# Mutating a nanobody against a trigger factor domain

The target is the FKBP-type prolyl isomerase domain of trigger factor, a ribosome-associated chaperone, from Leptospira borgpetersenii serovar Hardjo-bovis. Its site combines aromatic and aliphatic side chains with polar loops.

Target sequence: GDIIDMEYTVCEKGQEPKNASNTSNDYHLGHENNLKGFDENLYGLGVGDRKEFSHTFPEDYLQNEVAGKTFEYSVTIKALYVNILP

Starting nanobody: EVQLVESGGGLVQPGGSLRLSCAASGRISSSSNSGWYRQAPGKGRELVAGIFALVGITGYADSVKGRFTISRDNAKNTLYLQMNSLRPEDTAVYYCAFAEGNTDTLDESDMDYWGQGTLVTVSS

The two are predicted to dock like this:
Amino acid sequence: GDIIDMEYTVCEKGQEPKNASNTSNDYHLGHENNLKGFDENLYGLGVGDRKEFSHTFPEDYLQNEVAGKTFEYSVTIKALYVNILP
Amino acid sequence: EVQLVESGGGLVQPGGSLRLSCAASGRISSSSNSGWYRQAPGKGRELVAGIFALVGITGYADSVKGRFTISRDNAKNTLYLQMNSLRPEDTAVYYCAFAEGNTDTLDESDMDYWGQGTLVTVSS
């Protein structure tokens, strides 16, 4: 359960990346409600590390805008707060 | 602790507009999902509009598409709902909510922090 700051780009699979970097501050790594399969890609990364990976939303969730879609990410870790309180 | 305070509700005539605001205090990840929900008397609470923050995608209930616009100002930690072309069936208590994490749904059961609600009444 670390807390991180990250910069990332994201686009739907099959689309040209359009965005400049996005920022996620105070991301709760390992939170039980985080996207399934997402956080596993971030474990073991240190500040400055970059990783590319994809994640697919479940088809059986009620939100048509994302259901079953795959998004491709490029994530860079900007800060890591390793002192996790119980 | 995260606290959410809604404002902007009130009485409006059909065809009118209102802008709801939801100010969040405390620490919330800028990638946490958020949304507006409403509950009419005698009905269940339903999603009106929401944001999947990591992917930057917004979703709307069919009944409000084209009339309502959700937005979030991360610098002010504030969620907004612009409601245009209001109808009597939009009458409800409106709640904002934020998830602790970046959940893969906007279902109300996945939201962790809730405001106390603001009443919107659209007179017929």
């Amino acid at each position: 359960g670390d807390i991180i700051d990250m910069e990332y780009t994201v686009c739907e699979k099959g689309q040209e990346p359009k965005n400049a970097s996005n920022t996620s501050n105070d991301y709760h790594l390992g939170h039980e409600n985080n996207l399934k399969g997402f956080d596993e890609n971030l474990y073991g990364l240190g500040v400055g590390d970059r990783k590319e990976f994809s994640h697919t939303f479940p088809e059986d969730y009620l939100q048509n805008e994302v259901a079953g879609k795959t998004f491709e990410y490029s994530v860079t870790i900007k800060a890591l707060y390793v002192n996790i309180l119980p | 602790e995260v606290q959410l305070v809604e404002s902007g509700g009130g009485l409006v005539q059909p065809g009118g507009s209102l802008r709801l605001s939801c100010a969040a205090s405390g620490r919330i990840s800028s990638s946490s999902n958020s949304g507006w929900y409403r509950q009419a008397p005698g009905k269940g609470r339903e999603l009106v509009a929401g944001i999947f923050a990591l992917v930057g995608i917004t979703g709307y209930a069919d009944s409000v598409k084209g009339r309502f616009t959700i937005s979030r100002d991360n610098a002010k930690n504030t969620l907004y709902l612009q409601m245009n072309s209001l109808r009597p069936e939009d009458t409800a208590v409106y709640y904002c909510a934020f998830a602790e994490g970046n959940t893969d749904t906007l279902d109300e059961s996945d939201m962790d922090y809730w405001g106390q609600g603001t009443l919107v009444t659209v007179s017929s």

Numbering runs sequentially along each chain, and every mutation is in the nanobody. All structures and binding outcomes here come from computation, not measurement.

Initially, the nanobody's CDR1 hydrogen-bonds to target residues 23 to 25, CDR2 covers a hydrophobic patch, and CDR3 lies along the surrounding loops. Each trial is compared with the parent, the best design so far.

## Trial 1: Tyr29, Val102, Asn106

Tyrosine in place of Ser29, valine in place of Asn102 and asparagine in place of Leu106 are predicted to be harmful. The variant cannot be placed reliably. Valine cannot reproduce Asn102's side-chain hydrogen bonds to target Tyr27 and Leu35, but any of the mutations could be responsible.

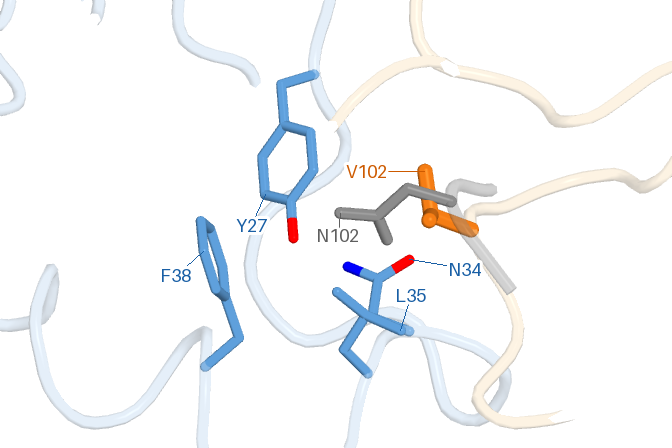
Valine in place of Asn102 near target Tyr27 and Leu35, with the old side chain gray, the new orange and the target blue. Throughout, dashed lines are the polar contacts of just the one model drawn; the text goes by what most predictions agree on, which may be fewer bonds.

## Trial 2: Trp27, Gly29, Pro102

Tryptophan in place of Arg27, glycine in place of Ser29 and proline in place of Asn102 give a far better predicted binder, which becomes the parent.

Trp27 exchanges a salt bridge with target Asp26 for a hydrogen bond and packing, while Gly29 gives up serine's hydrogen bonds. Pro102 rests against target Tyr27 and Leu35 and keeps the backbone hydrogen bond with Leu35. The nanobody's Asp104 also gains contacts with target Leu35 and Lys36. Proline's ring may stiffen CDR3 in a suitable shape, although no mutation is tested alone.

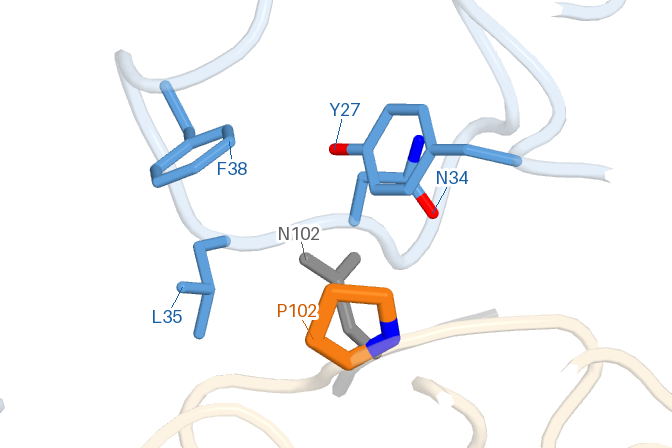
Proline in place of Asn102, with target Tyr27, Asn34 and Leu35.

## Trial 3: His27, Val53, Trp54

Histidine in place of Trp27, valine in place of Ala53 and tryptophan in place of Leu54 are predicted to be very harmful. No dependable pose emerges. Leu54 nestles against target Tyr8, Phe38 and Tyr73, where tryptophan may be too bulky.

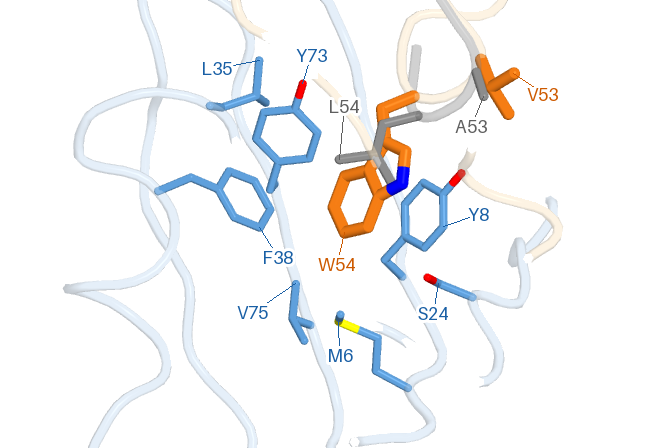
Tryptophan in place of Leu54 and valine in place of Ala53, with target Tyr8, Phe38 and Tyr73.

## Trial 4: Ser29, Asn102, Ile106

With serine in place of Gly29, asparagine in place of Pro102 and isoleucine in place of Leu106, the design is a much poorer predicted binder. Ser29 does not recover its original hydrogen bonds, and Asn102 loses proline's packing against target Leu35. Ile106 meets target Gln63 but drops a backbone hydrogen bond to target Tyr61. The reversions suggest that Gly29, Pro102 or both contribute to the earlier gain.

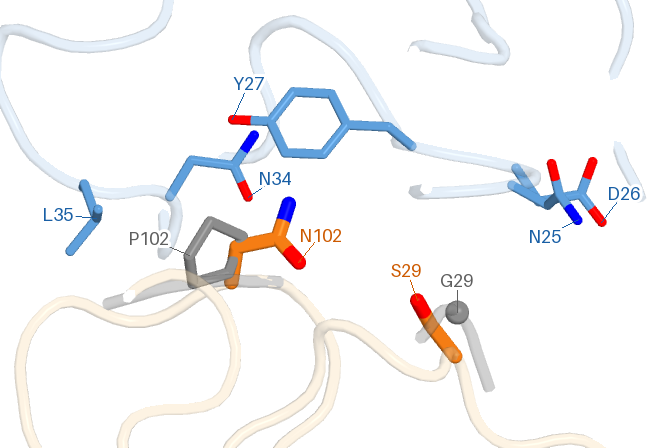
Asparagine in place of Pro102 and serine in place of Gly29, with target Asn25, Tyr27 and Leu35.

## Trial 5: Asp102, Ala103, Tyr107

Aspartate in place of Pro102, alanine in place of Thr103 and tyrosine in place of Asp107 are predicted to do considerable harm. The binding mode becomes uncertain. A charge may suit target Tyr27 and Leu35 poorly, and alanine offers target Asn33 less surface than threonine.

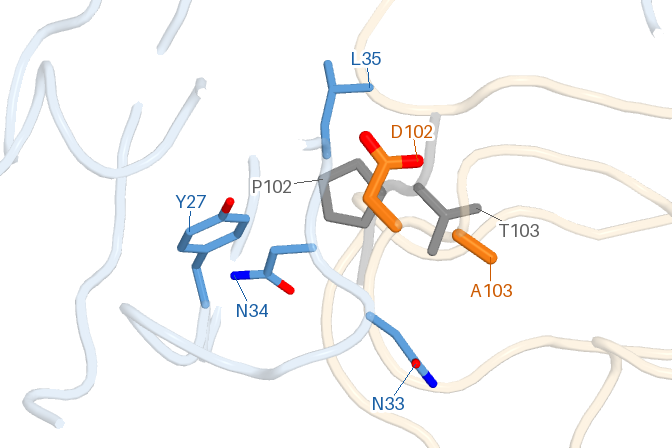
Aspartate in place of Pro102 and alanine in place of Thr103, with target Tyr27, Asn33 and Leu35.

## Trial 6: Arg30, Ile31, Leu110

A far poorer predicted binder results from arginine in place of Ser30, isoleucine in place of Ser31 and leucine in place of Asp110. Ser30's hydrogen bonds to the backbone of target Thr23 and Asn25 vanish, as does Ser31's to target Ser24. The larger replacements supply only packing, probably a bad exchange on this polar edge. Position 110 remains peripheral.

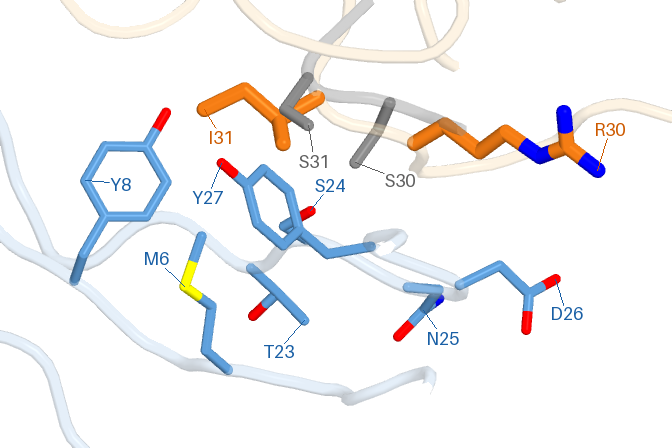
Arginine in place of Ser30 and isoleucine in place of Ser31, with target Thr23 through Asp26.

## Trial 7: His27, Ser59

Histidine in place of Trp27 and serine in place of Gly59 are predicted to be helpful, and both pass into the new parent.

Gly59 only grazes the target, whereas serine's hydroxyl can reach target Glu65, and a hydrogen bond forms. His27 gives up most of tryptophan's contact with target Asp26, so that contact looks dispensable. The new bond plausibly explains the gain, though the mutations are not separated.

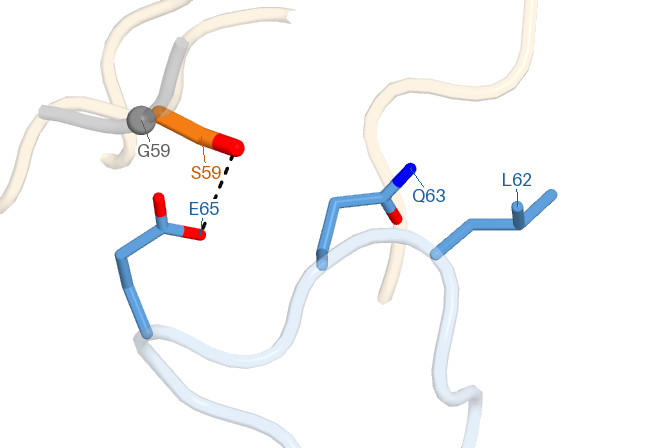
Serine in place of Gly59, with target Gln63 and Glu65.

## Trial 8: Gly30, Lys100, Arg102

Glycine in place of Ser30, lysine in place of Glu100 and arginine in place of Pro102 are predicted to be highly harmful. No convincing complex forms. Ser30's hydroxyl and Pro102's ring disappear, and the charge reverses where Glu100 hydrogen-bonds to target His28 and leans on target His31.

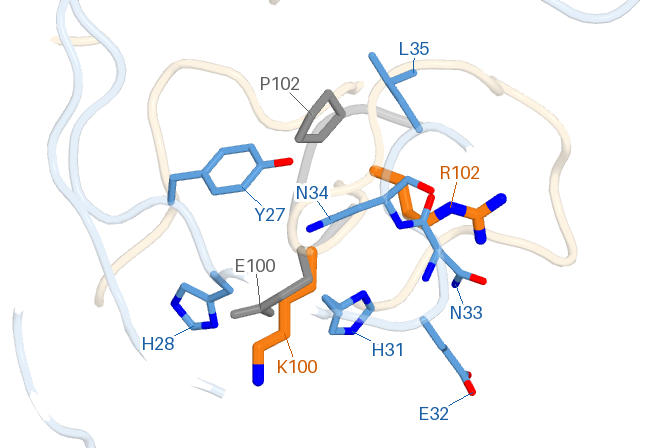
Arginine in place of Pro102 and lysine in place of Glu100, overlaid on the parent's pose near target Tyr27, His28 and His31.

## Trial 9: His52, Ser100

Histidine in place of Phe52 and serine in place of Glu100 make a much poorer predicted binder. Its position is unresolved. Histidine is more polar than the ring that lies against target Phe57, Gln63 and Val66, and serine may be too short to reach target His28.

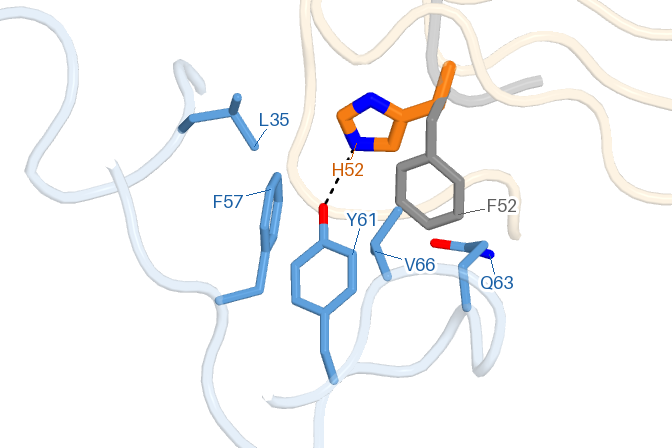
Histidine in place of Phe52, with target Phe57, Gln63 and Val66.

## Trial 10: Leu52, Val58, Glu112

Substantial harm is predicted for leucine in place of Phe52, valine in place of Thr58 and glutamate in place of Asp112. Leu52 retains target Val66 but loses target Phe57 and Gln63, suggesting that this surface needs a broad ring. The other positions have little contact before or after, although the nanobody's Glu100, Pro102 and Asp104 also shed interactions.

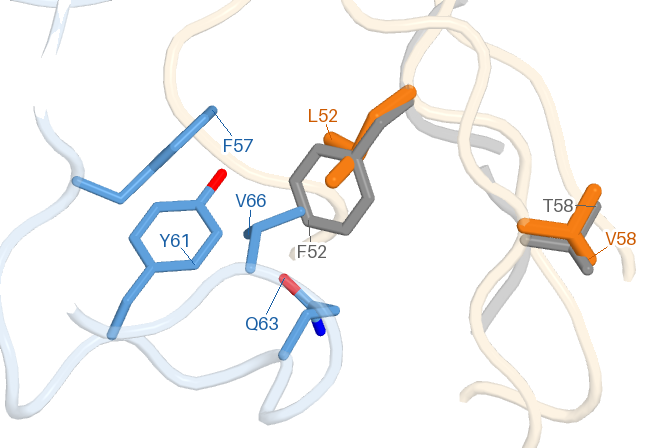
Leucine in place of Phe52 and valine in place of Thr58, with target Phe57, Gln63 and Val66.

## Trial 11: Ile59, Ile103, Leu109

Isoleucine in place of Ser59, isoleucine in place of Thr103 and leucine in place of Ser109 yield a far poorer predicted binder. The pose is unreliable. Each mutation removes a hydroxyl beside a polar target residue, Glu65 or Asn33, where hydrocarbon may fit badly.

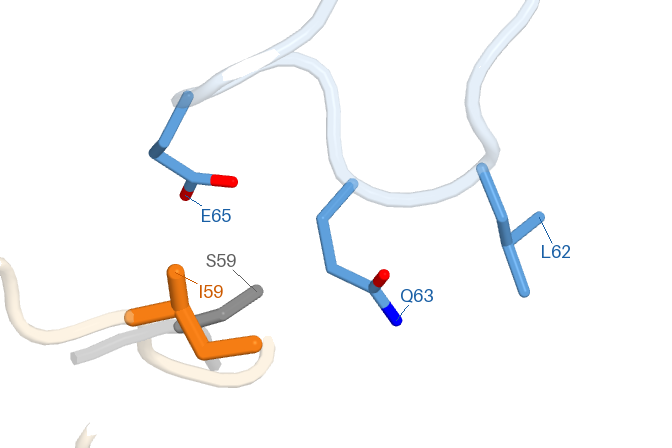
Isoleucine in place of Ser59, with target Gln63 and Glu65.

## Trial 12: Asn102, Tyr104, Gly110

Asparagine in place of Pro102, tyrosine in place of Asp104 and glycine in place of Asp110 are predicted to be very harmful. Asn102 adds hydrogen bonds but stops packing against target Leu35. Tyr104 engages target Tyr61, abandoning aspartate's hydrogen bonds to target Lys36 and His55, and Gly110 has no lasting contact. The new interactions apparently cannot replace the old.

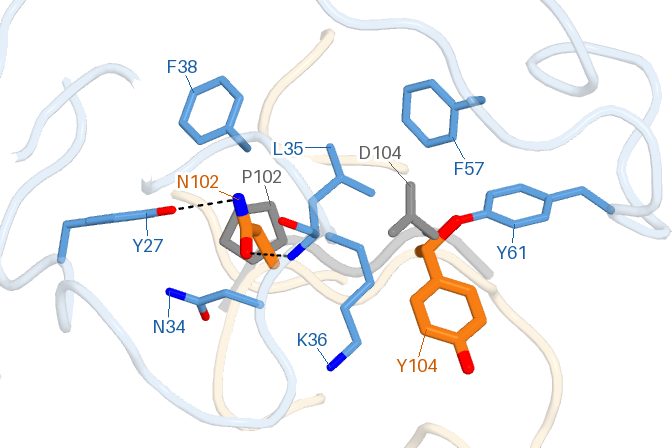
Tyrosine in place of Asp104 and asparagine in place of Pro102, with target Leu35, Lys36 and Tyr61.

## Trial 13: Asp101, Thr104

The variant with aspartate in place of Gly101 and threonine in place of Asp104 is a much poorer predicted binder. It finds no trustworthy placement. Threonine may not sustain Asp104's hydrogen bonds, or the loop may need glycine's conformational freedom beside target Asn34.

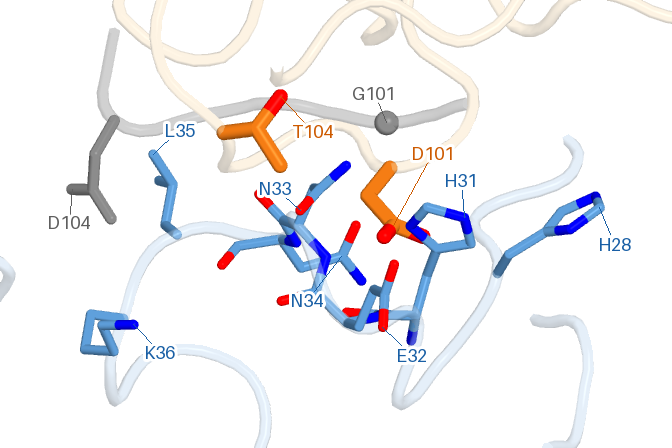
Threonine in place of Asp104 and aspartate in place of Gly101, overlaid on the parent's pose near target Asn34, Leu35 and Lys36.

## Trial 14: Ser102, Tyr104

Serine in place of Pro102 and tyrosine in place of Asp104 are predicted to be strongly harmful. Ser102 hydrogen-bonds to target Tyr27 but lacks proline's packing. Tyr104 spreads over target Leu35, Lys36 and Tyr61, again losing aspartate's hydrogen bonds. Meanwhile, the nanobody's Phe52 loses target Phe57, so the damage may extend beyond CDR3.

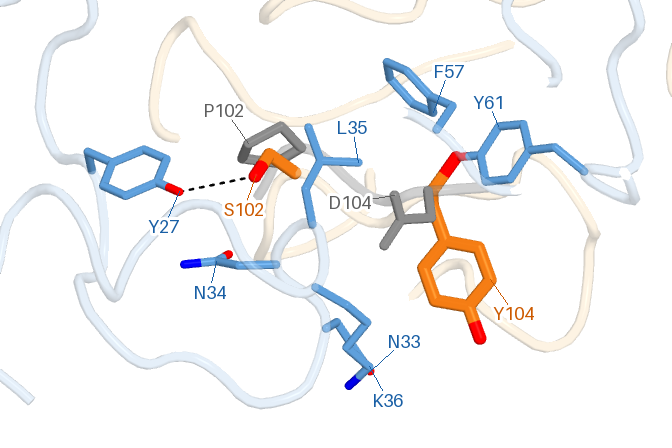
Tyrosine in place of Asp104 and serine in place of Pro102, with target Tyr27, Leu35, Lys36 and Tyr61.

## Trial 15: Ser29, Leu31, Glu107

Serine in place of Gly29, leucine in place of Ser31 and glutamate in place of Asp107 produce a far poorer predicted binder. Leu31 trades the hydrogen bond to target Ser24 for packing, neighboring Ser30 loses its bonds to target Asn25, and Ser29 adds little. Glu107 escapes the like charge of target Asp60 and meets target Leu62, but the disturbance in CDR1 probably outweighs this.

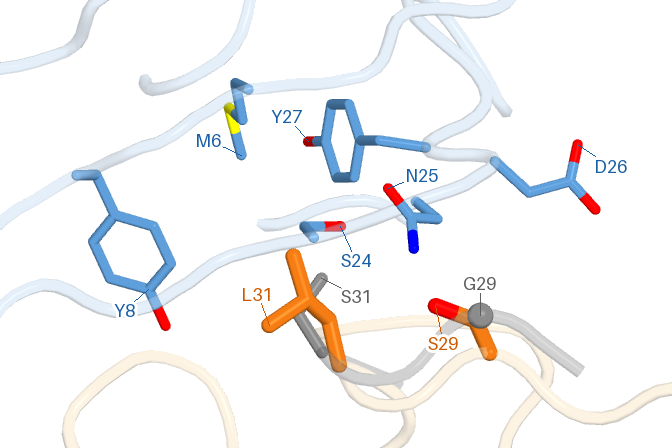
Leucine in place of Ser31 and serine in place of Gly29, with target Tyr8, Ser24 and Asn25.

## Trial 16: His100, Asn102, Gln106

Histidine in place of Glu100, asparagine in place of Pro102 and glutamine in place of Leu106 are predicted to be very harmful. How this variant would sit is unclear. Leu106 contributes little contact, so losing the carboxylate beside target His28, or the proline, seems the likelier cause.

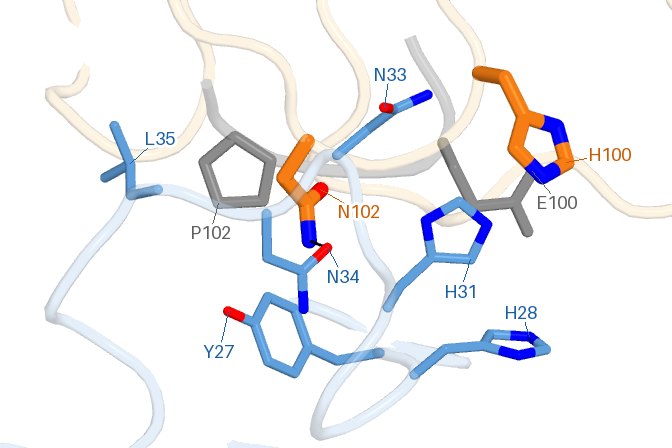
Asparagine in place of Pro102 and histidine in place of Glu100, with target Tyr27, His28 and His31.

## Trial 17: Leu52, Leu55, Ser102

Leucine in place of Phe52, leucine in place of Val55 and serine in place of Pro102 give a much poorer predicted binder. No credible pose remains. The parent's Phe52 and Val55 both touch target Phe57, so reshaping them together may spoil the hydrophobic fit.

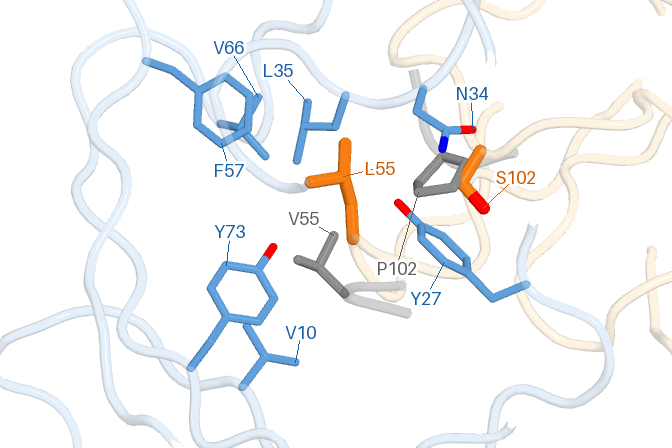
Leucine in place of Val55 and serine in place of Pro102, with target Tyr27, Leu35 and Phe57.

## What this target wants

The best design comes from trial 7 and carries His27, Gly29, Ser59 and Pro102. It is a far better predicted binder than the start, with a confidently modelled interface.

Final nanobody: EVQLVESGGGLVQPGGSLRLSCAASGHIGSSSNSGWYRQAPGKGRELVAGIFALVGITSYADSVKGRFTISRDNAKNTLYLQMNSLRPEDTAVYYCAFAEGPTDTLDESDMDYWGQGTLVTVSS

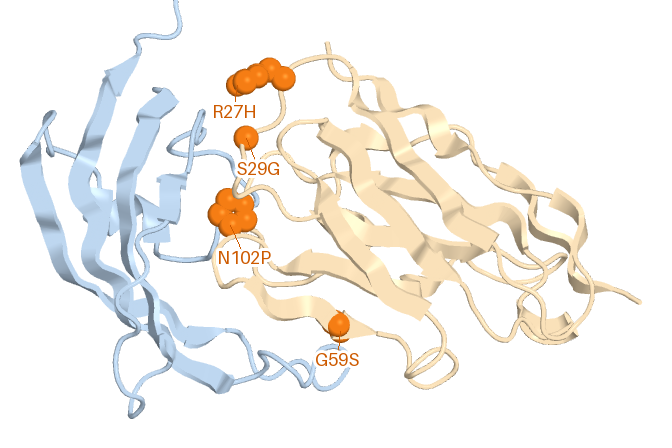
The final complex, with the target pale blue, the nanobody pale orange and side chains that differ from the start as orange spheres.

The predictions favor a closely fitted hydrophobic CDR2: aromatic Phe52 and aliphatic Leu54, Val55 and Ile57 against target Tyr8, Phe38, Phe57, Val66 and Phe71. Around it, they favor small hydroxyl side chains, with Ser30 and Ser31 bonding to target residues 23 to 25 and Ser59 to target Glu65.

In CDR3, they favor Pro102 against target Tyr27 and Leu35, flanked by carboxylates: Glu100 for target His28, and Asp104 for target His55 and the backbone of target Lys36.

They disfavor enlarging Leu54, replacing the Phe52 ring, putting bulky groups at the hydrogen-bonding serines, and trading away the proline or its flanking acids. Because every trial combines mutations, each single-position preference remains an inference.